The target was a NUDIX domain-containing protein from Bacteroidota. The site was a patch where strands, loops and a helix come together, and the binder was a nanobody, numbered here sequentially along its chain and not by an antibody scheme. All structures and binding effects were computed, not measured, and may be mistaken.

Target sequence: MKYIDCVGLIVVENRELMLAFSKNKNAWYLPGGKVDAGETPLQAMQREIREELNMDLPADSLHWYYHITAPAFGENNVEMRQNCFLHQLRQTPQPSAEIGAVRFFSLETYRKEQHQVRGVLLAFEKLQQDGLVD

Starting nanobody: QVQLQESGGGLVQAGGSLRLSCAASGSDVSKGVVTWYRQAPGKQREWVATMIFDGTKYYASSVEGRFTLSRDNAKNTVYLQMNSLKPEDTAVYYCNLPDDGEEYWGQGTQVTVSS

Structure prediction before any mutation:
Amino acid sequence: MKYIDCVGLIVVENRELMLAFSKNKNAWYLPGGKVDAGETPLQAMQREIREELNMDLPADSLHWYYHITAPAFGENNVEMRQNCFLHQLRQTPQPSAEIGAVRFFSLETYRKEQHQVRGVLLAFEKLQQDGLVD
Amino acid sequence: QVQLQESGGGLVQAGGSLRLSCAASGSDVSKGVVTWYRQAPGKQREWVATMIFDGTKYYASSVEGRFTLSRDNAKNTVYLQMNSLKPEDTAVYYCNLPDDGEEYWGQGTQVTVSS
């Protein structure tokens, strides 16, 4: 079993969760990615969002919220360990690199997508437990 | 080390009010997510209310309009003002705060509402 350390951004508006569409994986994920050698999770979160959504997020706008452990989507024997940070948008995300779109989902609309990523389903579960989504 | 301590519970007659406190040390309530849950004997834990770092507040439909969240940053404390209490509000109330890789819970405070 191989582990990868990742980060994920949680933005909730109108009780819906913001996800980013990965063109390579053909699926909607929490915006984020792997933590590089020598990075903290917070530094990785800032770097990934700059690369994927063209936003510069100050450290004090990123609030650790939850840790997700789940099988990595589309990978055999790989387990993702993901630190998730809450954030309130102050600018419009501009998808770039491998990200084709950004969209807000309810759990109901997410379950209608062709692929449902396990880590995203666990994020919805936690957010439901805390009353941030329906 | 992060620690949470709930207080303010007690016995009150239906229609009465109580103010619960969730006092934190080792973590800043104004930079996190503070959630109140409750659990009555023999029942599953139930979400009550959540305050996030920007001051946005969420309430369960069963308490909306009767319960109010507030925060005193100087005391590092989140409050749950509970008005118009009903016997069905009887439970142990817990606060929860995630911080830096872990979730922290208080030990709970008992609220008992007599009819």

In the starting model, the nanobody's framework residues Y37 and W47, along with T50 of CDR2, hydrogen-bonded to the target helix around Q129 and D130. Elsewhere in CDR2, F53 lay across target H63, L86, H87 and Q88, and Y58 rested on target L132. V33 of CDR1 and P98 of CDR3 both met target Y65, while E103 of CDR3 formed a salt bridge with target K126.

The first variant carried K31A in CDR1, and predicted binding was stronger. K31 had hydrogen-bonded to target H63 through its backbone, and alanine kept that bond, which needs no particular side chain. Shedding a long, charged group may have helped, but the contacts did not explain the gain. This variant became the running best.

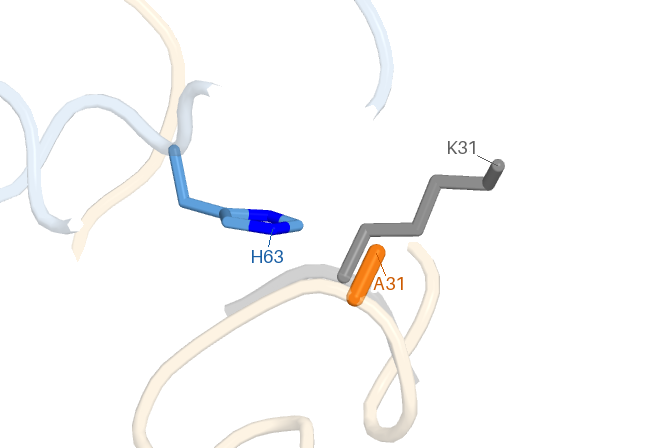
K31A is shown beside target H63, with the old side chain in gray, the new one in orange and the target in blue. Dashes in these pictures mark polar contacts in a single prediction; the text follows the consensus of the predictions, so the two can differ.

With P98E in CDR3, predicted affinity fell sharply. Proline had nestled against the rings of target W64 and Y65, whereas the glutamate variant could not be placed reliably on the target. A flexible, charged side chain was probably a poor replacement for a compact ring that both fits aromatic surfaces and restrains a loop. P98 stayed.

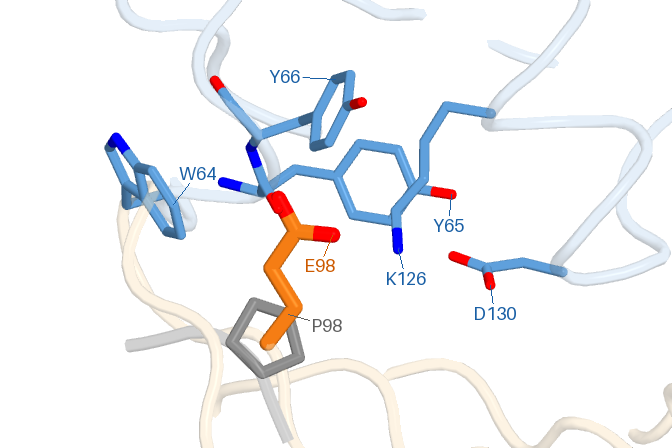
P98E is overlaid on the earlier design's pose, with target W64, Y65, Y66, K126 and D130.

F53Q + N96W, in CDR2 and CDR3, left predicted binding about the same. Glutamine gave up the broad packing of F53 and only grazed target S61 and Q88. Tryptophan settled against target Y65 and K126, where N96 had hardly reached K126. Binder V33 and E103 gained packing on target L86 and W64, respectively, but binder Y37 lost its hydrogen bond to the target Q129 backbone and E103 lost its salt bridge. Gains and losses may have cancelled, and neither substitution was kept.

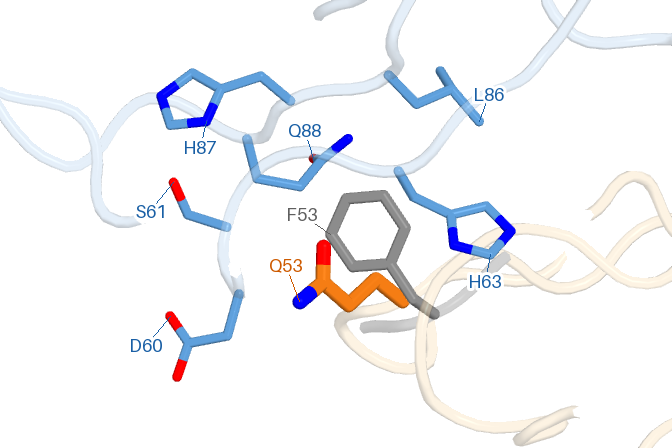
F53Q is shown among target D60, S61, H63, L86, H87 and Q88.

G101V in CDR3 was expected to hurt. Glycine had brushed target W64, and valine made no lasting contact. Binder F53 also lost its packing on target Q88, as did binder P98 on target Y65. Valine branches close to the backbone and may have bent the loop enough to disturb these contacts. The running best was unchanged.

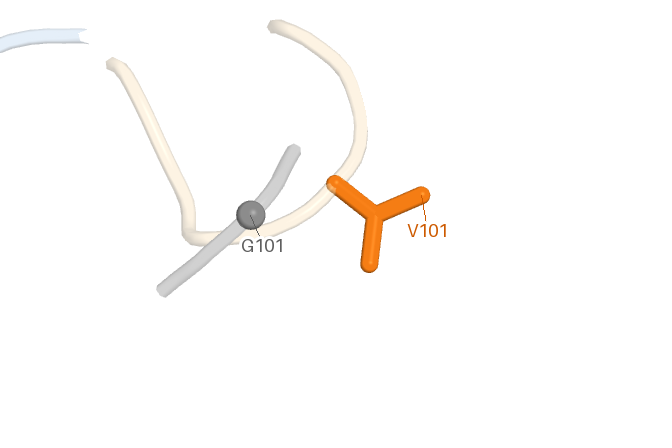
G101V is shown with the old binder laid onto the new pose and no target residue close enough to draw.

For V33I + T50D, in CDR1 and CDR2, the predicted effect was strongly negative. V33 had rested on target Y65, while T50 had hydrogen-bonded to the backbone of target D130 and leaned on target L132. No dependable binding geometry emerged for the variant. Aspartate could have been repelled by D130, or isoleucine could have crowded Y65, but the two effects could not be separated. Both substitutions were dropped.

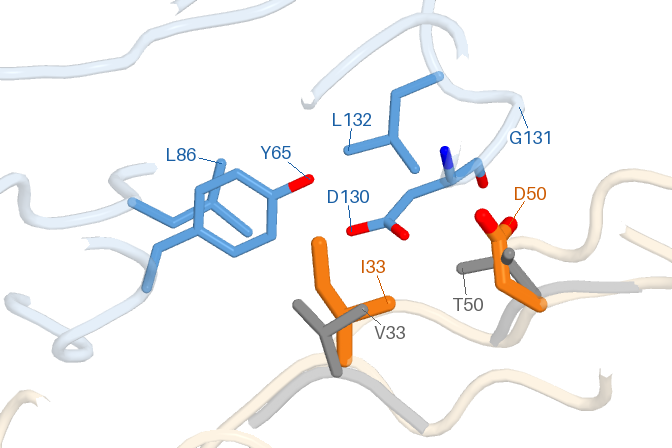
V33I + T50D is overlaid on the earlier design's pose, with target Y65, L86, D130, G131 and L132.

Predicted binding was weaker with T35R + D99W, in CDR1 and CDR3. T35 had only skimmed target D130. Arginine packed against that residue and formed a salt bridge with it, but also brought its positive charge close to target K126. Tryptophan, like D99, scarcely reached target W64. Charge repulsion or poorly accommodated bulk may have outweighed the new salt bridge, and the pair was set aside.

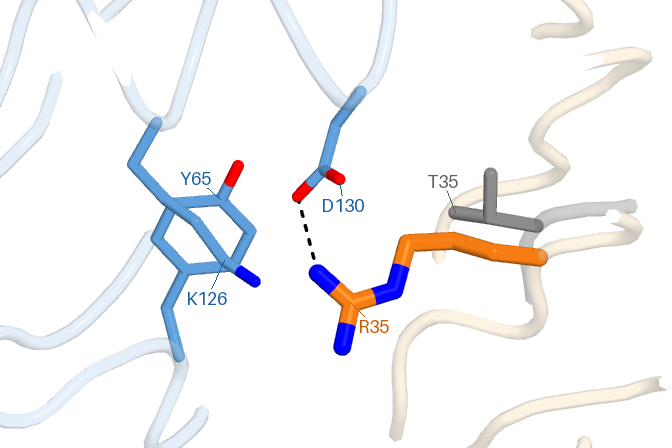
T35R is shown with target Y65, K126 and D130.

G55D + D99I, in CDR2 and CDR3, raised predicted affinity. Binder position 55 had no stable target contact before or after, and position 99 stayed at the fringe of target W64. Binder A31 lost its backbone hydrogen bond to target H63, and binder T50 lost its packing on target L132, so the contacts did not account for the improvement. A change in loop shape was one possibility. Both substitutions joined K31A in the running best.

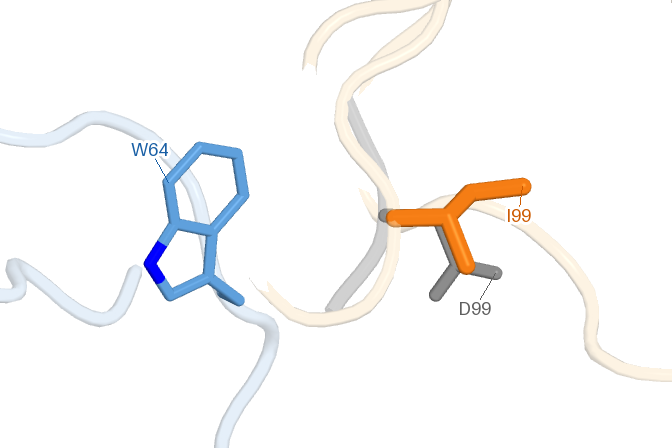
D99I is shown beside target W64.

T35N + D100M, in CDR1 and CDR3, was expected to hurt badly. T35 had made only glancing contact with target D130, and D100 with target W64, yet the variant had no trustworthy modelled pose. Such light contacts did not explain so large a loss, and either residue might have been supporting the nanobody's own shape. Neither substitution was carried forward.

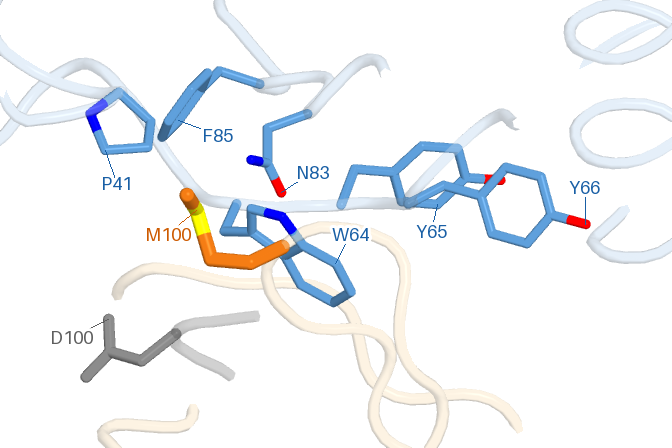
D100M is overlaid on the earlier design's pose, with target residues including W64, Y65, Y66 and F85.

With D54E + K57L, both in CDR2, predicted binding was stronger. D54 had packed against target Q88 and hydrogen-bonded to it, whereas glutamate held no persistent contact. Binder position 57 had none in either form. Elsewhere, binder V33 gained packing on target L86 and binder T50 recovered it on target L132. The loop may have resettled, trading an exposed polar bond for a better fit against these leucines, though neither substitution could be credited alone. Both entered the running best.

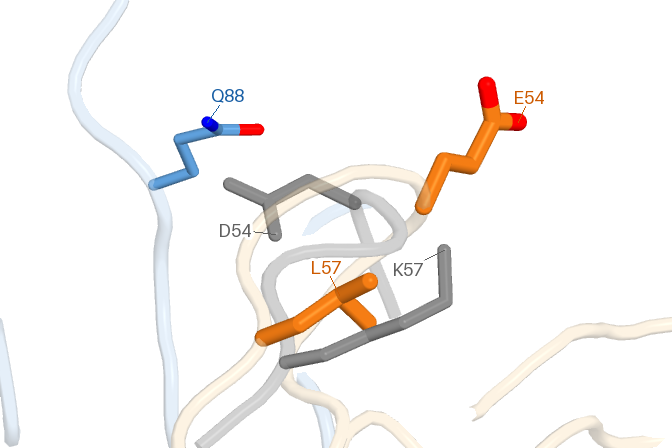
D54E + K57L is shown with target Q88.

G101R in CDR3 made no appreciable difference to predicted affinity. Arginine lay against target W64, which glycine had only brushed. Arginine often pairs well with aromatic rings, but the cost of ordering its long side chain may have offset the contact. Glycine was retained.

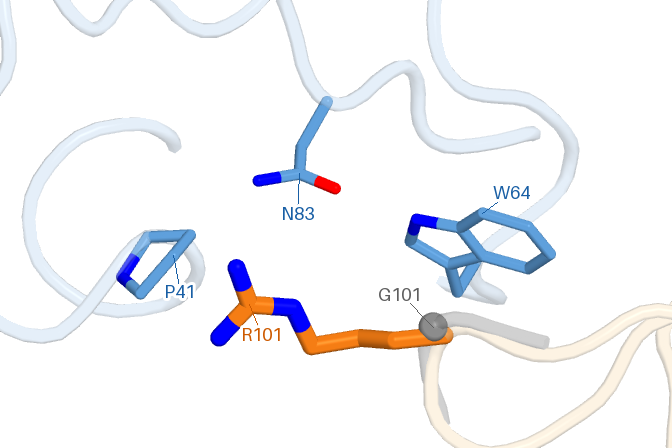
G101R is shown with target P41, W64 and N83.

Predicted affinity fell steeply with T35D in CDR1. Threonine had sat just within reach of target D130, and the aspartate variant found no convincing position on the target. Repulsion between the two carboxylates may have contributed. Since the paired variants with arginine or asparagine here also fared worse, a need for threonine's size and shape was plausible too. T35 stayed.

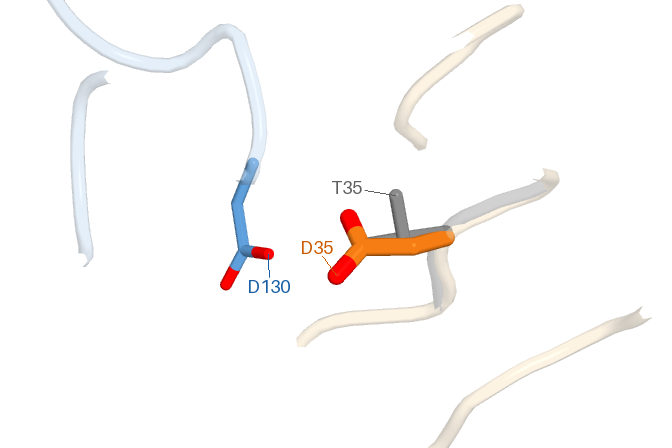
T35D is overlaid on the earlier design's pose beside target D130.

T50L + I99L, in CDR2 and CDR3, made predicted binding far weaker. T50 had bonded to the target D130 backbone and packed against target L132, while I99 had only grazed target W64. The variant's placement was too uncertain to assign contacts. Leucine is larger than threonine and lacks its hydroxyl, which made position 50 the likelier cause, although this pair alone could not show it. Both were discarded.

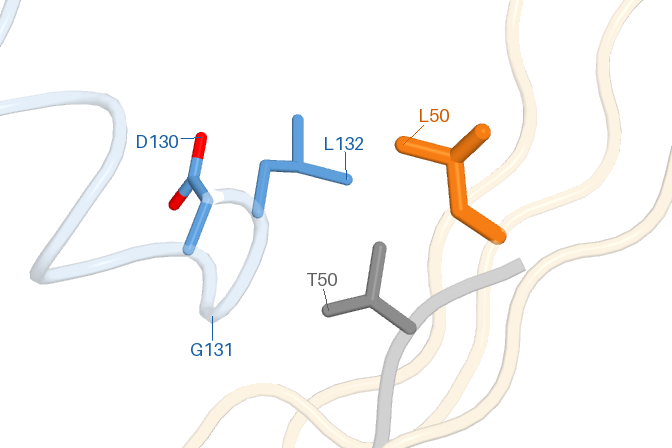
T50L is shown with target D130, G131 and L132.

The predicted effect of G32W + E102Y, in CDR1 and CDR3, was negative. G32 had lightly touched target H63 and L86, and tryptophan both packed against H63 and hydrogen-bonded to it. Tyrosine, like E102, remained marginal to target W64. The added contacts did not explain the decline, which might have come from losing glycine's backbone freedom or glutamate's charge. The running best stood.

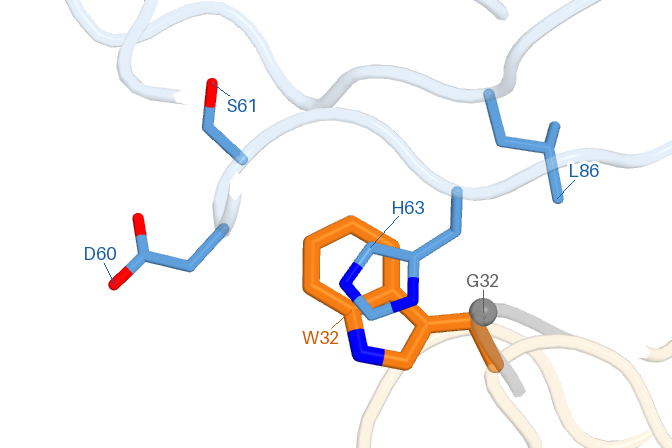
G32W is shown with target D60, S61, H63 and L86.

With G101S in CDR3, predicted binding was essentially unchanged. Serine made fuller contact with target W64 than glycine had, as arginine did, again without evident benefit. Tolerance of both suggested that valine's difficulty lay in its branched, nonpolar side chain and not in a strict need for glycine. The substitution was not adopted.

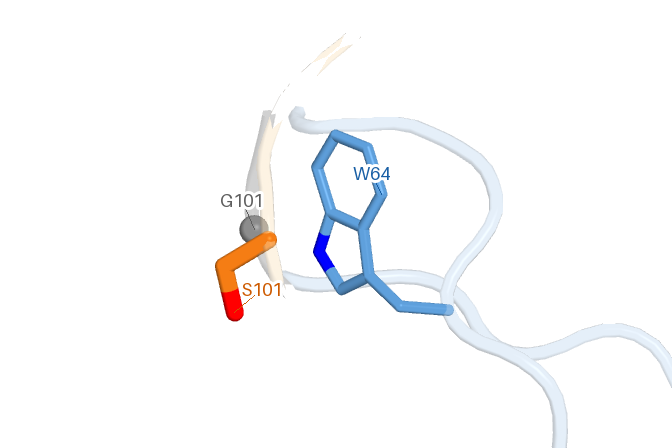
G101S is shown beside target W64.

P98A in CDR3 was expected to hurt severely. Proline had packed against target W64 and Y65, and with alanine no reliable complex was modelled. Because a small, neutral residue fared as poorly as glutamate, charge alone was an unlikely explanation. The proline ring itself seemed to matter, for its packing, its hold on the backbone or both, and it was kept.

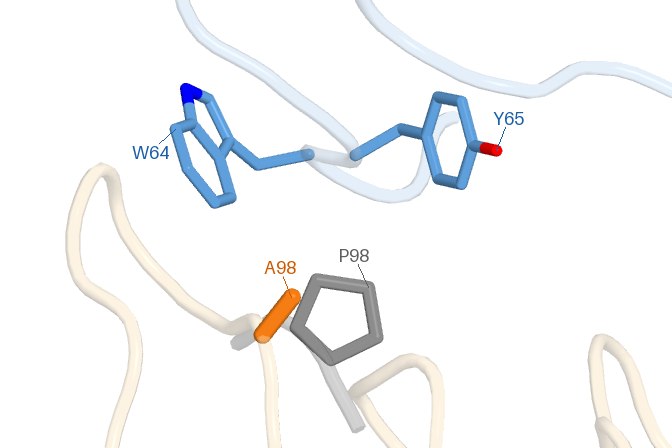
P98A is overlaid on the earlier design's pose, with target W64 and Y65.

Predicted affinity held about level with S30R + I99L, in CDR1 and CDR3. Before and after, binder position 30 only skimmed target H63 and position 99 only skimmed target W64. The apparent tolerance of I99L here pointed further toward T50L as the source of the earlier loss. Neither substitution was taken up.

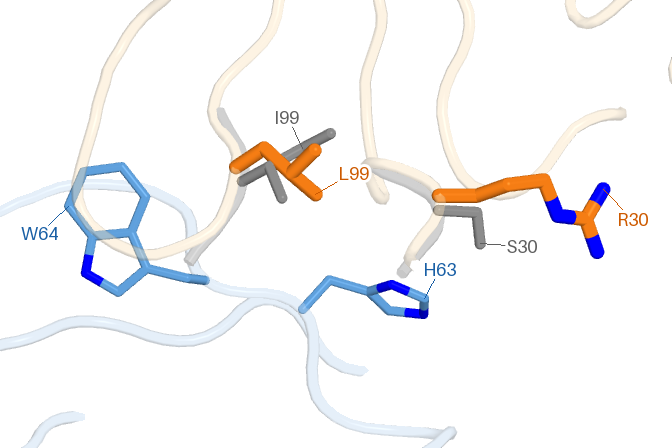
S30R + I99L is shown with target H63 and W64.

The best design overall carried K31A + D54E + G55D + K57L + D99I. Its predicted binding was far stronger than that of the starting nanobody, and its interface was modelled with confidence.

Final nanobody: QVQLQESGGGLVQAGGSLRLSCAASGSDVSAGVVTWYRQAPGKQREWVATMIFEDTLYYASSVEGRFTLSRDNAKNTVYLQMNSLKPEDTAVYYCNLPIDGEEYWGQGTQVTVSS

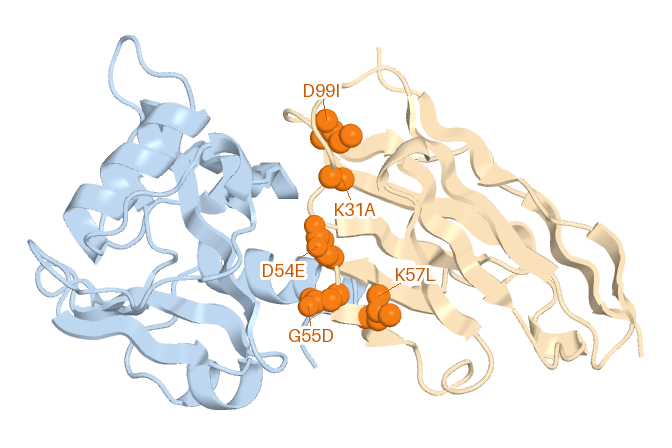
The whole final complex is shown with the target in pale blue, the binder in pale orange and the side chains that differ from the start as orange spheres.

The predictions favored a binder that kept its central contacts and changed at the margins. On the strand side, that meant proline at binder position 98 against target W64 and Y65, and compact, nonpolar V33 against target Y65 and L86. At the helix, it meant small, hydroxyl-bearing threonines at binder positions 35 and 50 near target D130. Aromatic F53 covered the target's H63 and L86 to Q88 patch, though its replacement was tolerated alongside N96W. Binder Y37 and W47 supplied aromatic packing and hydrogen bonds around target D130, binder I52 and Y58 covered target L132, and acidic E103 paired with target K126, but none of these was tested by substitution.

At the margins, the favored set was binder A31, E54, D55, L57 and I99, of which only A31 was tested alone. The predictions argued against replacing P98, putting acidic or bulkier residues at binder positions 35 and 50, or placing valine at 101, with the evidence on position 50 and on bulk coming only from paired substitutions. An extra contact with target H63, W64 or D130 was not in itself enough to strengthen predicted binding.